# Designing an antibody against a HicB family protein

The target is a HicB family protein from Cyanophyceae.

Target sequence: MKLSIELDTEEDGRFIAAVPEIPGVLVYGFTQQEAIAKAQALALRVLAEQVEHGEATQQLLTLFRLPPELATESIASTST

Starting antibody Fv, with heavy (H:) and light (L:) chains each numbered sequentially: VH: QVQLQQSGAELVKPGASVKLSCKASGYTFTDYYMNWVRQRPEQGLEWIGWIRPDNGNTQYNEKFKGKATLTTDTSSSTAYMQLSRLTSEDSAVYFCARGKVKRPFDYWGQGTLVTVSA VL: DIVMTQSPATLSVTPGDRVSLSCRASQSINYFLHWYQQKSHESPRLLIKYATTLISGIPSRFSGSGSGSDFTLSINSVEPEDVGVYYCQNSFTTVATFGAGTKLELK

Structure prediction before any mutation:
Amino acid sequence: MKLSIELDTEEDGRFIAAVPEIPGVLVYGFTQQEAIAKAQALALRVLAEQVEHGEATQQLLTLFRLPPELATESIASTST
Amino acid sequence: QVQLQQSGAELVKPGASVKLSCKASGYTFTDYYMNWVRQRPEQGLEWIGWIRPDNGNTQYNEKFKGKATLTTDTSSSTAYMQLSRLTSEDSAVYFCARGKVKRPFDYWGQGTLVTVSA
Amino acid sequence: DIVMTQSPATLSVTPGDRVSLSCRASQSINYFLHWYQQKSHESPRLLIKYATTLISGIPSRFSGSGSGSDFTLSINSVEPEDVGVYYCQNSFTTVATFGAGTKLELK
């Protein structure tokens, strides 16, 4: 899973950072570094919320290796 | 000053294809996405898709997949939309609009009228 | 996809009226909502970005409010030049969607 940072500036000189792949992630910072860090943090909080609500993508869930007895490929794919 | 200049009106027959252009000036073309929007007579705005001029990546509205193809020529700061297998349902004004994901469309072209007539 | 619902479809007004146009999203889009004005035979013009931020050069009689899924465009004293169609647009994801529009017309 690879997420992108898009950078820009606002008319008033603030920096904008966005993560296009994650809904609702666009933030401001007074420095580029601050804007990037805020965007990364917000993206991670959105992804965490998706996991908690059963809305996470398969790409996200496969960041974690489950115990072998719970792996869905060994249980689900062989019989039906 | 940002300006998007679109190509002139098109009169075409059913089954044909047309390629519309949108020439950008007054900003760095590769810094922004180019969006395309359809407006059929007496109807609202329909987003068709966007293209990133810096890498050629696109996103389409599912309704327009197979109908519209977005390209750019960065050396001329021009975005293109090809519409294929035209029918009377494709008769509309087509706009280009500058934007980015999560950002509004801040500048719009003047629109290109496409008329599909038997 | 996120559905944007605008109401009313048409609003007939007298100059000087205070008016409000509604836009609802089918899910929360935080503040990723923008308003456009389209006058007859013209391209759309951006009025308000991120629900509440008035664009430079737009008259101060225009204002936006709301967040989440319920948004309002207000004109505190309508002028004859405000006749046109007003669209809301969500930018919450990589897919843009517009409302069907509210036509503002004079009585």

All structures and binding effects here come from computation, not from measurement.

## Step 1: H:Y33→W, H:K102→Y and L:F92→L

Problem: H:Y33 rests against target E6 and hydrogen-bonds to it. H:K102 bonds to the backbone of target V19, P20 and I22 and lies along P23 to L26. L:F92 covers target P23 and G24, sharing a backbone hydrogen bond with G24. What happens with H:Y33→W, H:K102→Y and L:F92→L together?

Solution: The combination is predicted to be deleterious, so the starting design stays. The variant cannot be placed reliably on the target, and no single substitution can be blamed from this step alone.

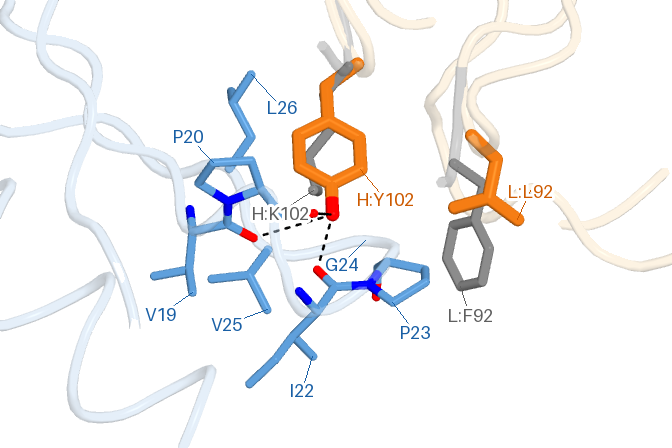
H:K102→Y and L:F92→L beside target V19, P20 and I22 to L26, with old side chains gray, new ones orange and target residues blue. Dashes in these pictures mark polar contacts in a single prediction; only those that persist from model to model count as bonds in the text.

## Step 2: H:R52→T

Problem: H:R52, in CDR-H2, forms a salt bridge with target E6. How does H:R52→T fare?

Solution: It gives a predicted loss and is dropped. The bound arrangement is uncertain, but short, uncharged threonine cannot make that salt bridge, which is the likely cost.

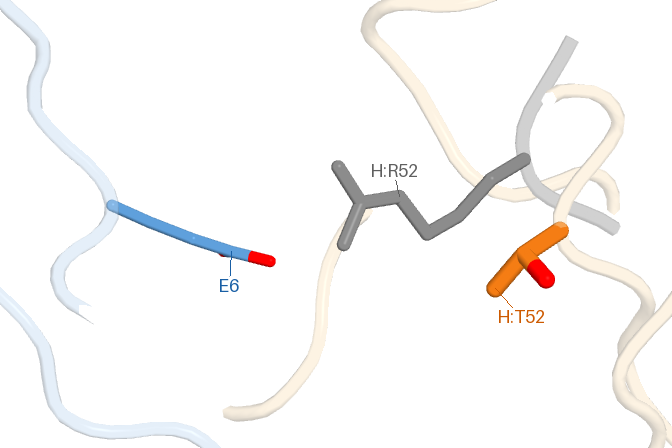
H:R52→T beside target E6.

## Step 3: H:K100→R

Problem: H:K100, in CDR-H3, only grazes target E6, L7 and D8. What does H:K100→R do?

Solution: The prediction is a loss, and lysine stays. No dependable structure emerges to explain why. Both residues are positive, so side-chain shape may matter here as well as charge.

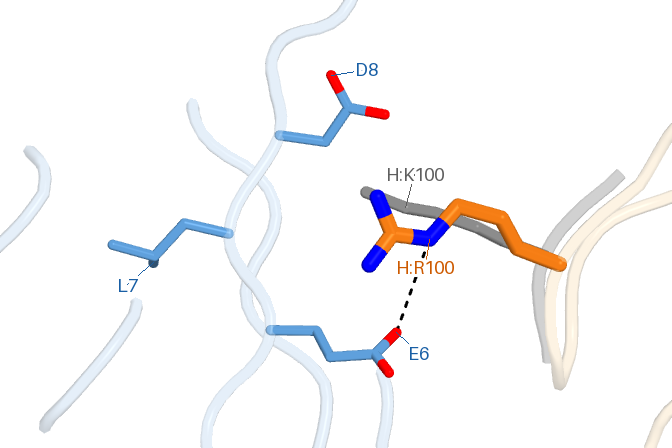
H:K100→R near target E6, L7 and D8.

## Step 4: L:Y31→D, L:F32→Y and L:Y50→N

Problem: In CDR-L1, L:Y31 has no consistent target contact, while L:F32 sits against target G24 and L26. L:Y50, in CDR-L2, brushes target L26 and Y28. What follows from L:Y31→D, L:F32→Y and L:Y50→N?

Solution: Together they are predicted to be deleterious, and none is kept. The variant's position on the target is unclear. Added polarity may suit the surface around target L26 poorly, though the three effects cannot be separated.

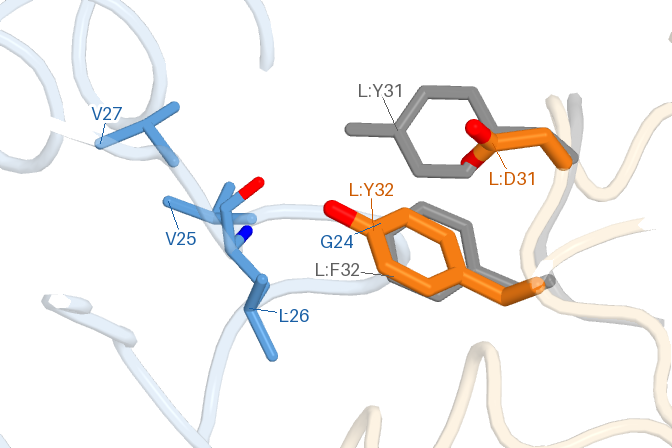
L:F32→Y and L:Y31→D near target G24 to V27, with the variant overlaid on the earlier design's pose.

## Step 5: L:T94→Q

Problem: L:T94, in CDR-L3, just reaches target P20. What is the effect of L:T94→Q?

Solution: A predicted gain makes this the best design so far. L:Q94 settles against target P20, probably because its longer side chain spans a gap that threonine leaves open.

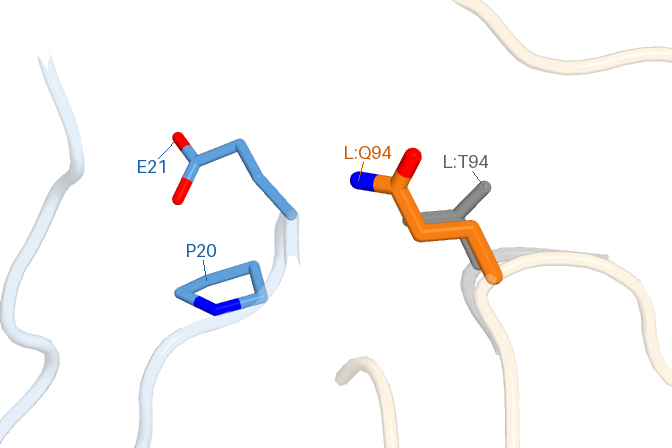
L:T94→Q beside target P20 and E21.

## Step 6: H:Y32→F

Problem: H:Y32, in CDR-H1, makes glancing contact with target D8. Does removing its hydroxyl through H:Y32→F matter?

Solution: The substitution is predicted to be neutral and is not adopted. Phenylalanine skims target D8 in the same way, suggesting that the hydroxyl contributes little.

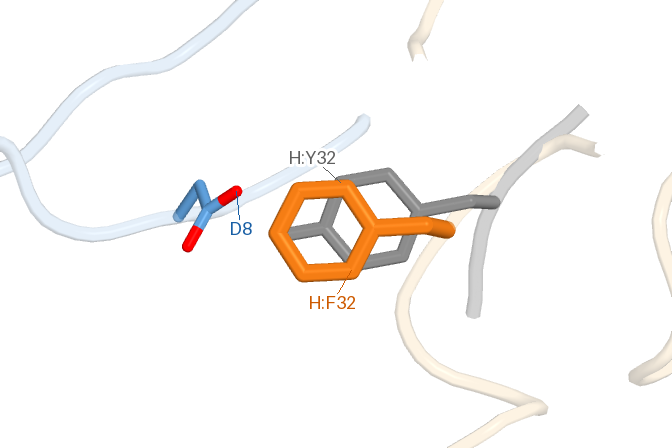
H:Y32→F near target D8.

## Step 7: L:F92→L

Problem: L:F92, in CDR-L3, lies over target P23 and G24, and its backbone bonds to that of G24. What does L:F92→L do by itself?

Solution: It brings a large predicted loss, so phenylalanine stays. The complex can no longer be modelled with confidence. Leucine is also hydrophobic, but its branched shape may fit a proline and glycine surface less well than a flat ring does. This substitution could have contributed to the loss in step 1.

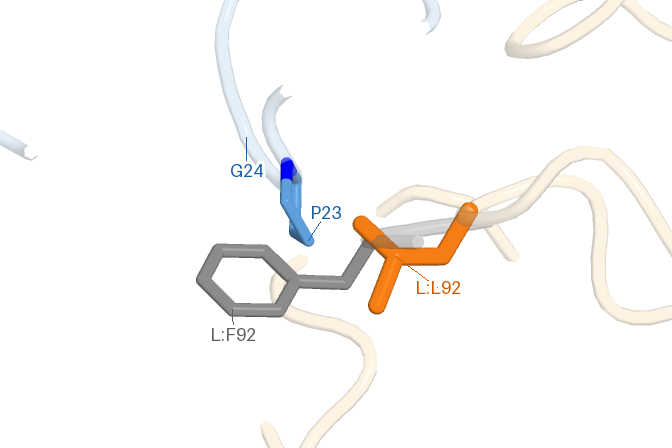
L:F92→L beside target P23 and G24.

## Step 8: H:K102→F

Problem: H:K102, in CDR-H3, hydrogen-bonds to the backbone of target V19, P20 and I22 while touching P23 to L26. How does H:K102→F compare?

Solution: It is predicted to be beneficial and joins L:Q94 in the best design so far. The ring contacts target A18, V19, P20 and P23 to L26. Broader nonpolar contact, with no charge to pull out of water, probably outweighs lysine's lost hydrogen bonds. Elsewhere, L:Q94 gains a hydrogen bond to the backbone of target P20, while L:Y31 loses one that it made to the backbone of target L26 in the preceding best design.

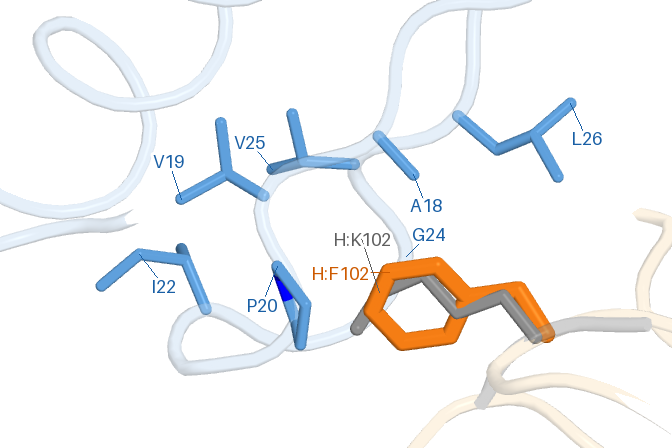
H:K102→F among target A18 to P20, I22 and G24 to L26.

## Step 9: H:F102→L

Problem: H:F102 now spans target A18 to P20 and P23 to L26. What changes with H:F102→L?

Solution: Predicted binding is about the same, and phenylalanine is retained. Leucine covers only target G24, V25 and L26. The two light-chain hydrogen bonds also switch back, with L:Y31 regaining its bond and L:Q94 losing its own. Hydrophobic character seems to count for more here than an aromatic ring.

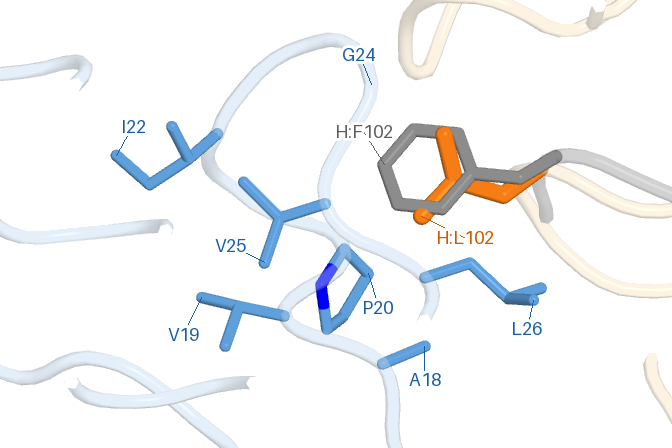
H:F102→L among target A18 to P20, I22 and G24 to L26.

## Step 10: H:K100→L

Problem: In the best design so far, H:K100 leans on target E6 and forms a salt bridge with D8. Where does H:K100→L lead?

Solution: It leads to a predicted loss and is discarded. Leucine keeps only a faint contact with target D8. The missing salt bridge is the likely cause, although arginine's result in step 3 suggests that positive charge alone is not enough.

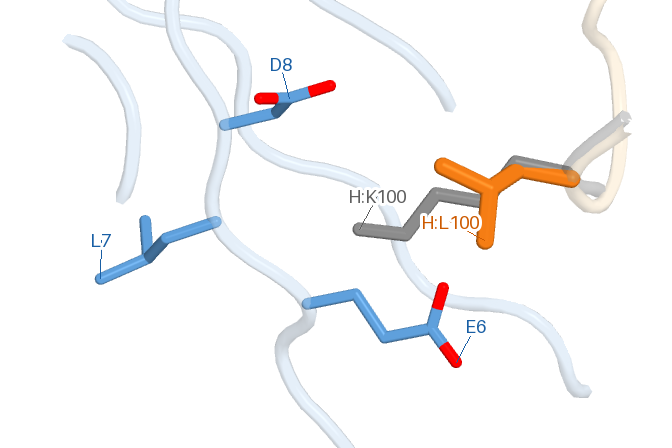
H:K100→L near target E6, L7 and D8.

## Step 11: L:I55→L

Problem: L:I55, in CDR-L2, makes no lasting contact with the target. What comes of L:I55→L?

Solution: The predicted effect is neutral, and isoleucine stays. Leucine does not engage the target either, which probably explains why the swap matters so little.

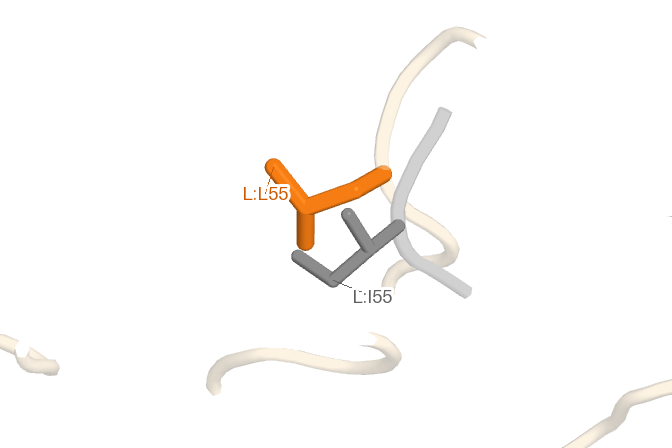
L:I55→L, with no target residue close enough to be drawn.

## Step 12: L:F92→S

Problem: L:F92 still covers target P23 and G24 and shares a backbone hydrogen bond with G24. How does the design respond to L:F92→S?

Solution: Serine is predicted to be strongly deleterious and is rejected. No trustworthy bound structure results, but a small polar side chain presumably cannot replace the ring's broad contact.

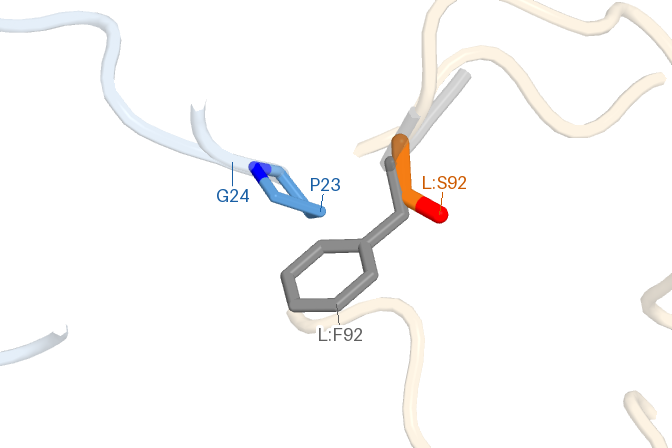
L:F92→S beside target P23 and G24.

## Step 13: H:R103→Y, L:K49→R and L:Y50→W

Problem: H:R103, in CDR-H3, contacts target D8 and L26 and makes a salt bridge with D8. The framework residue L:K49 makes another with target E10, and L:Y50 lightly touches target L26 and Y28. What do H:R103→Y, L:K49→R and L:Y50→W do together?

Solution: They produce a large predicted gain, and all three enter the best design so far. H:Y103 hydrogen-bonds to target D8 and rests on L26. L:R49 preserves the salt bridge to target E10, while L:W50 only skirts target E10, L26 and Y28. Meanwhile, H:F102 loses contact with target P23, and L:Q94 loses its hydrogen bond to the backbone of target P20.

Tyrosine may suit a spot between an acidic and a nonpolar residue, offering its hydroxyl to one and its ring to the other. Still, the contacts do not explain the size of the gain, and no one substitution can take the credit.

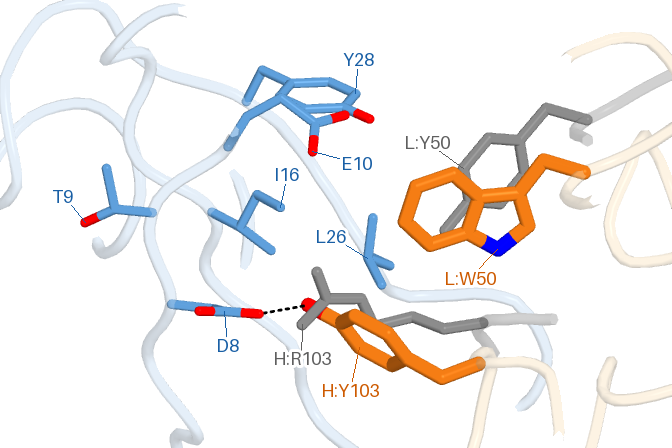
H:R103→Y and L:Y50→W near target D8 to E10, I16, L26 and Y28.

## Step 14: L:F92→A

Problem: L:F92 meets target P23 and G24 through close packing and a backbone hydrogen bond to G24. What does L:F92→A do in the updated design?

Solution: The predicted loss is large, so alanine is not kept. The backbone hydrogen bond survives, but the packing against target P23 and G24 disappears. This points to the ring's contact as the likely reason phenylalanine is favored.

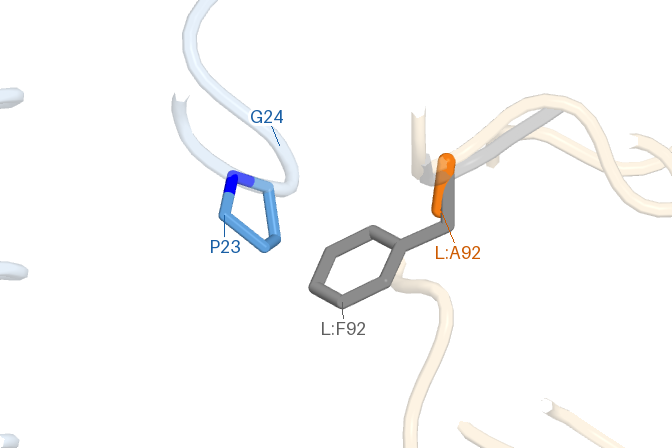
L:F92→A beside target P23 and G24.

## Step 15: H:D31→N

Problem: H:D31, in CDR-H1, has no stable partner on the target. Does removing its charge with H:D31→N make a difference?

Solution: The change is predicted to be neutral, leaving aspartate in place. Asparagine finds no steady partner either, so this charge appears to matter little.

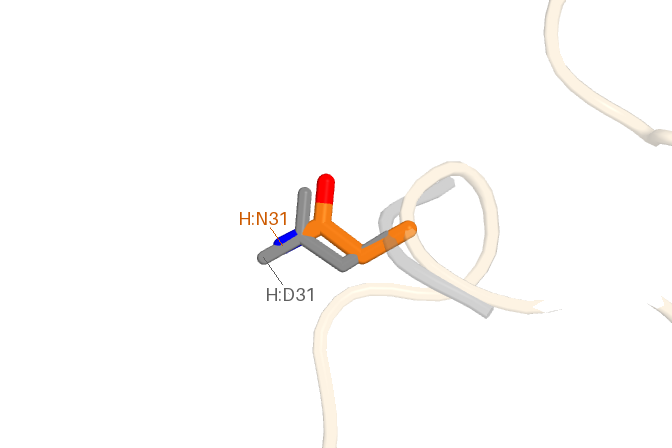
H:D31→N, with no target residue near enough to be shown.

## Step 16: H:Y103→L, L:F92→I and L:T93→V

Problem: H:Y103 bonds to target D8 and contacts L26. L:F92 sits on target P23 and G24, with its backbone bond to G24, and L:T93 also touches P23. What results from H:Y103→L, L:F92→I and L:T93→V?

Solution: The set is predicted to be strongly deleterious and is left out. Its binding geometry is unresolved. Losing the L:F92 ring is a plausible cause given steps 7, 12 and 14, but the other two substitutions may contribute.

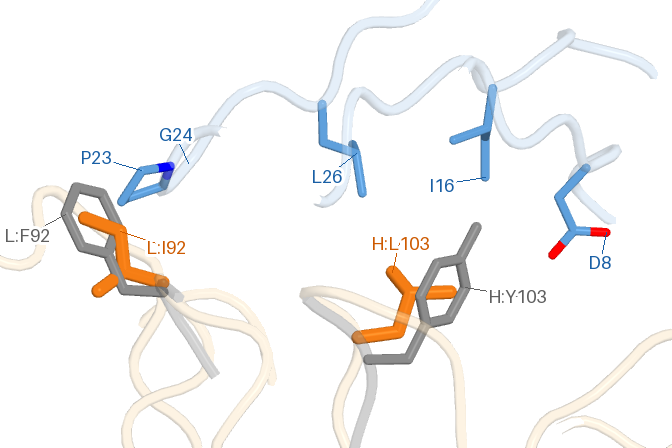
L:F92→I and H:Y103→L near target D8, I16, P23, G24 and L26.

## The final design

The overall best design comes from step 13 and is predicted to bind far better than the start, with a confidently modelled interface. It carries H:K102→F, H:R103→Y, L:K49→R, L:Y50→W and L:T94→Q.

Final sequence: VH: QVQLQQSGAELVKPGASVKLSCKASGYTFTDYYMNWVRQRPEQGLEWIGWIRPDNGNTQYNEKFKGKATLTTDTSSSTAYMQLSRLTSEDSAVYFCARGKVFYPFDYWGQGTLVTVSA VL: DIVMTQSPATLSVTPGDRVSLSCRASQSINYFLHWYQQKSHESPRLLIRWATTLISGIPSRFSGSGSGSDFTLSINSVEPEDVGVYYCQNSFTQVATFGAGTKLELK

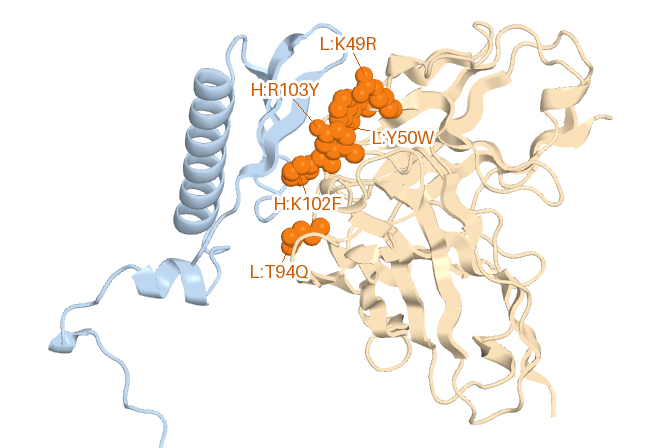
The whole final complex, with the target pale blue, the binder pale orange and side chains that differ from the start as orange spheres.

## What this target wants from a binder

The predictions favor charged and hydrogen-bonding partners for the target's acidic strand. H:R52 and H:Y33 meet target E6, H:K100 and H:Y103 meet target D8, and L:R49 meets target E10. The evidence for H:Y103, L:R49 and L:W50 supports them only as a set.

Across target A18 to L26, the predictions favor close nonpolar contact. Position H:102 does better with a hydrophobic residue than with lysine, and phenylalanine and leucine perform similarly. Position L:92 is stricter, preferring phenylalanine over every alternative tried. Glutamine at L:94 supplies the reach to target P20 and E21, while H:V101, L:F32 and L:T93 complete this surface, though none is tested alone.

The predictions argue most strongly against removing the L:F92 ring. They also disfavor threonine at H:52, arginine or leucine at H:100, and the combined polar substitutions at L:31, L:32 and L:50. Conservative changes at H:31, H:32 and L:55, which have little or no target contact, offer no predicted gain.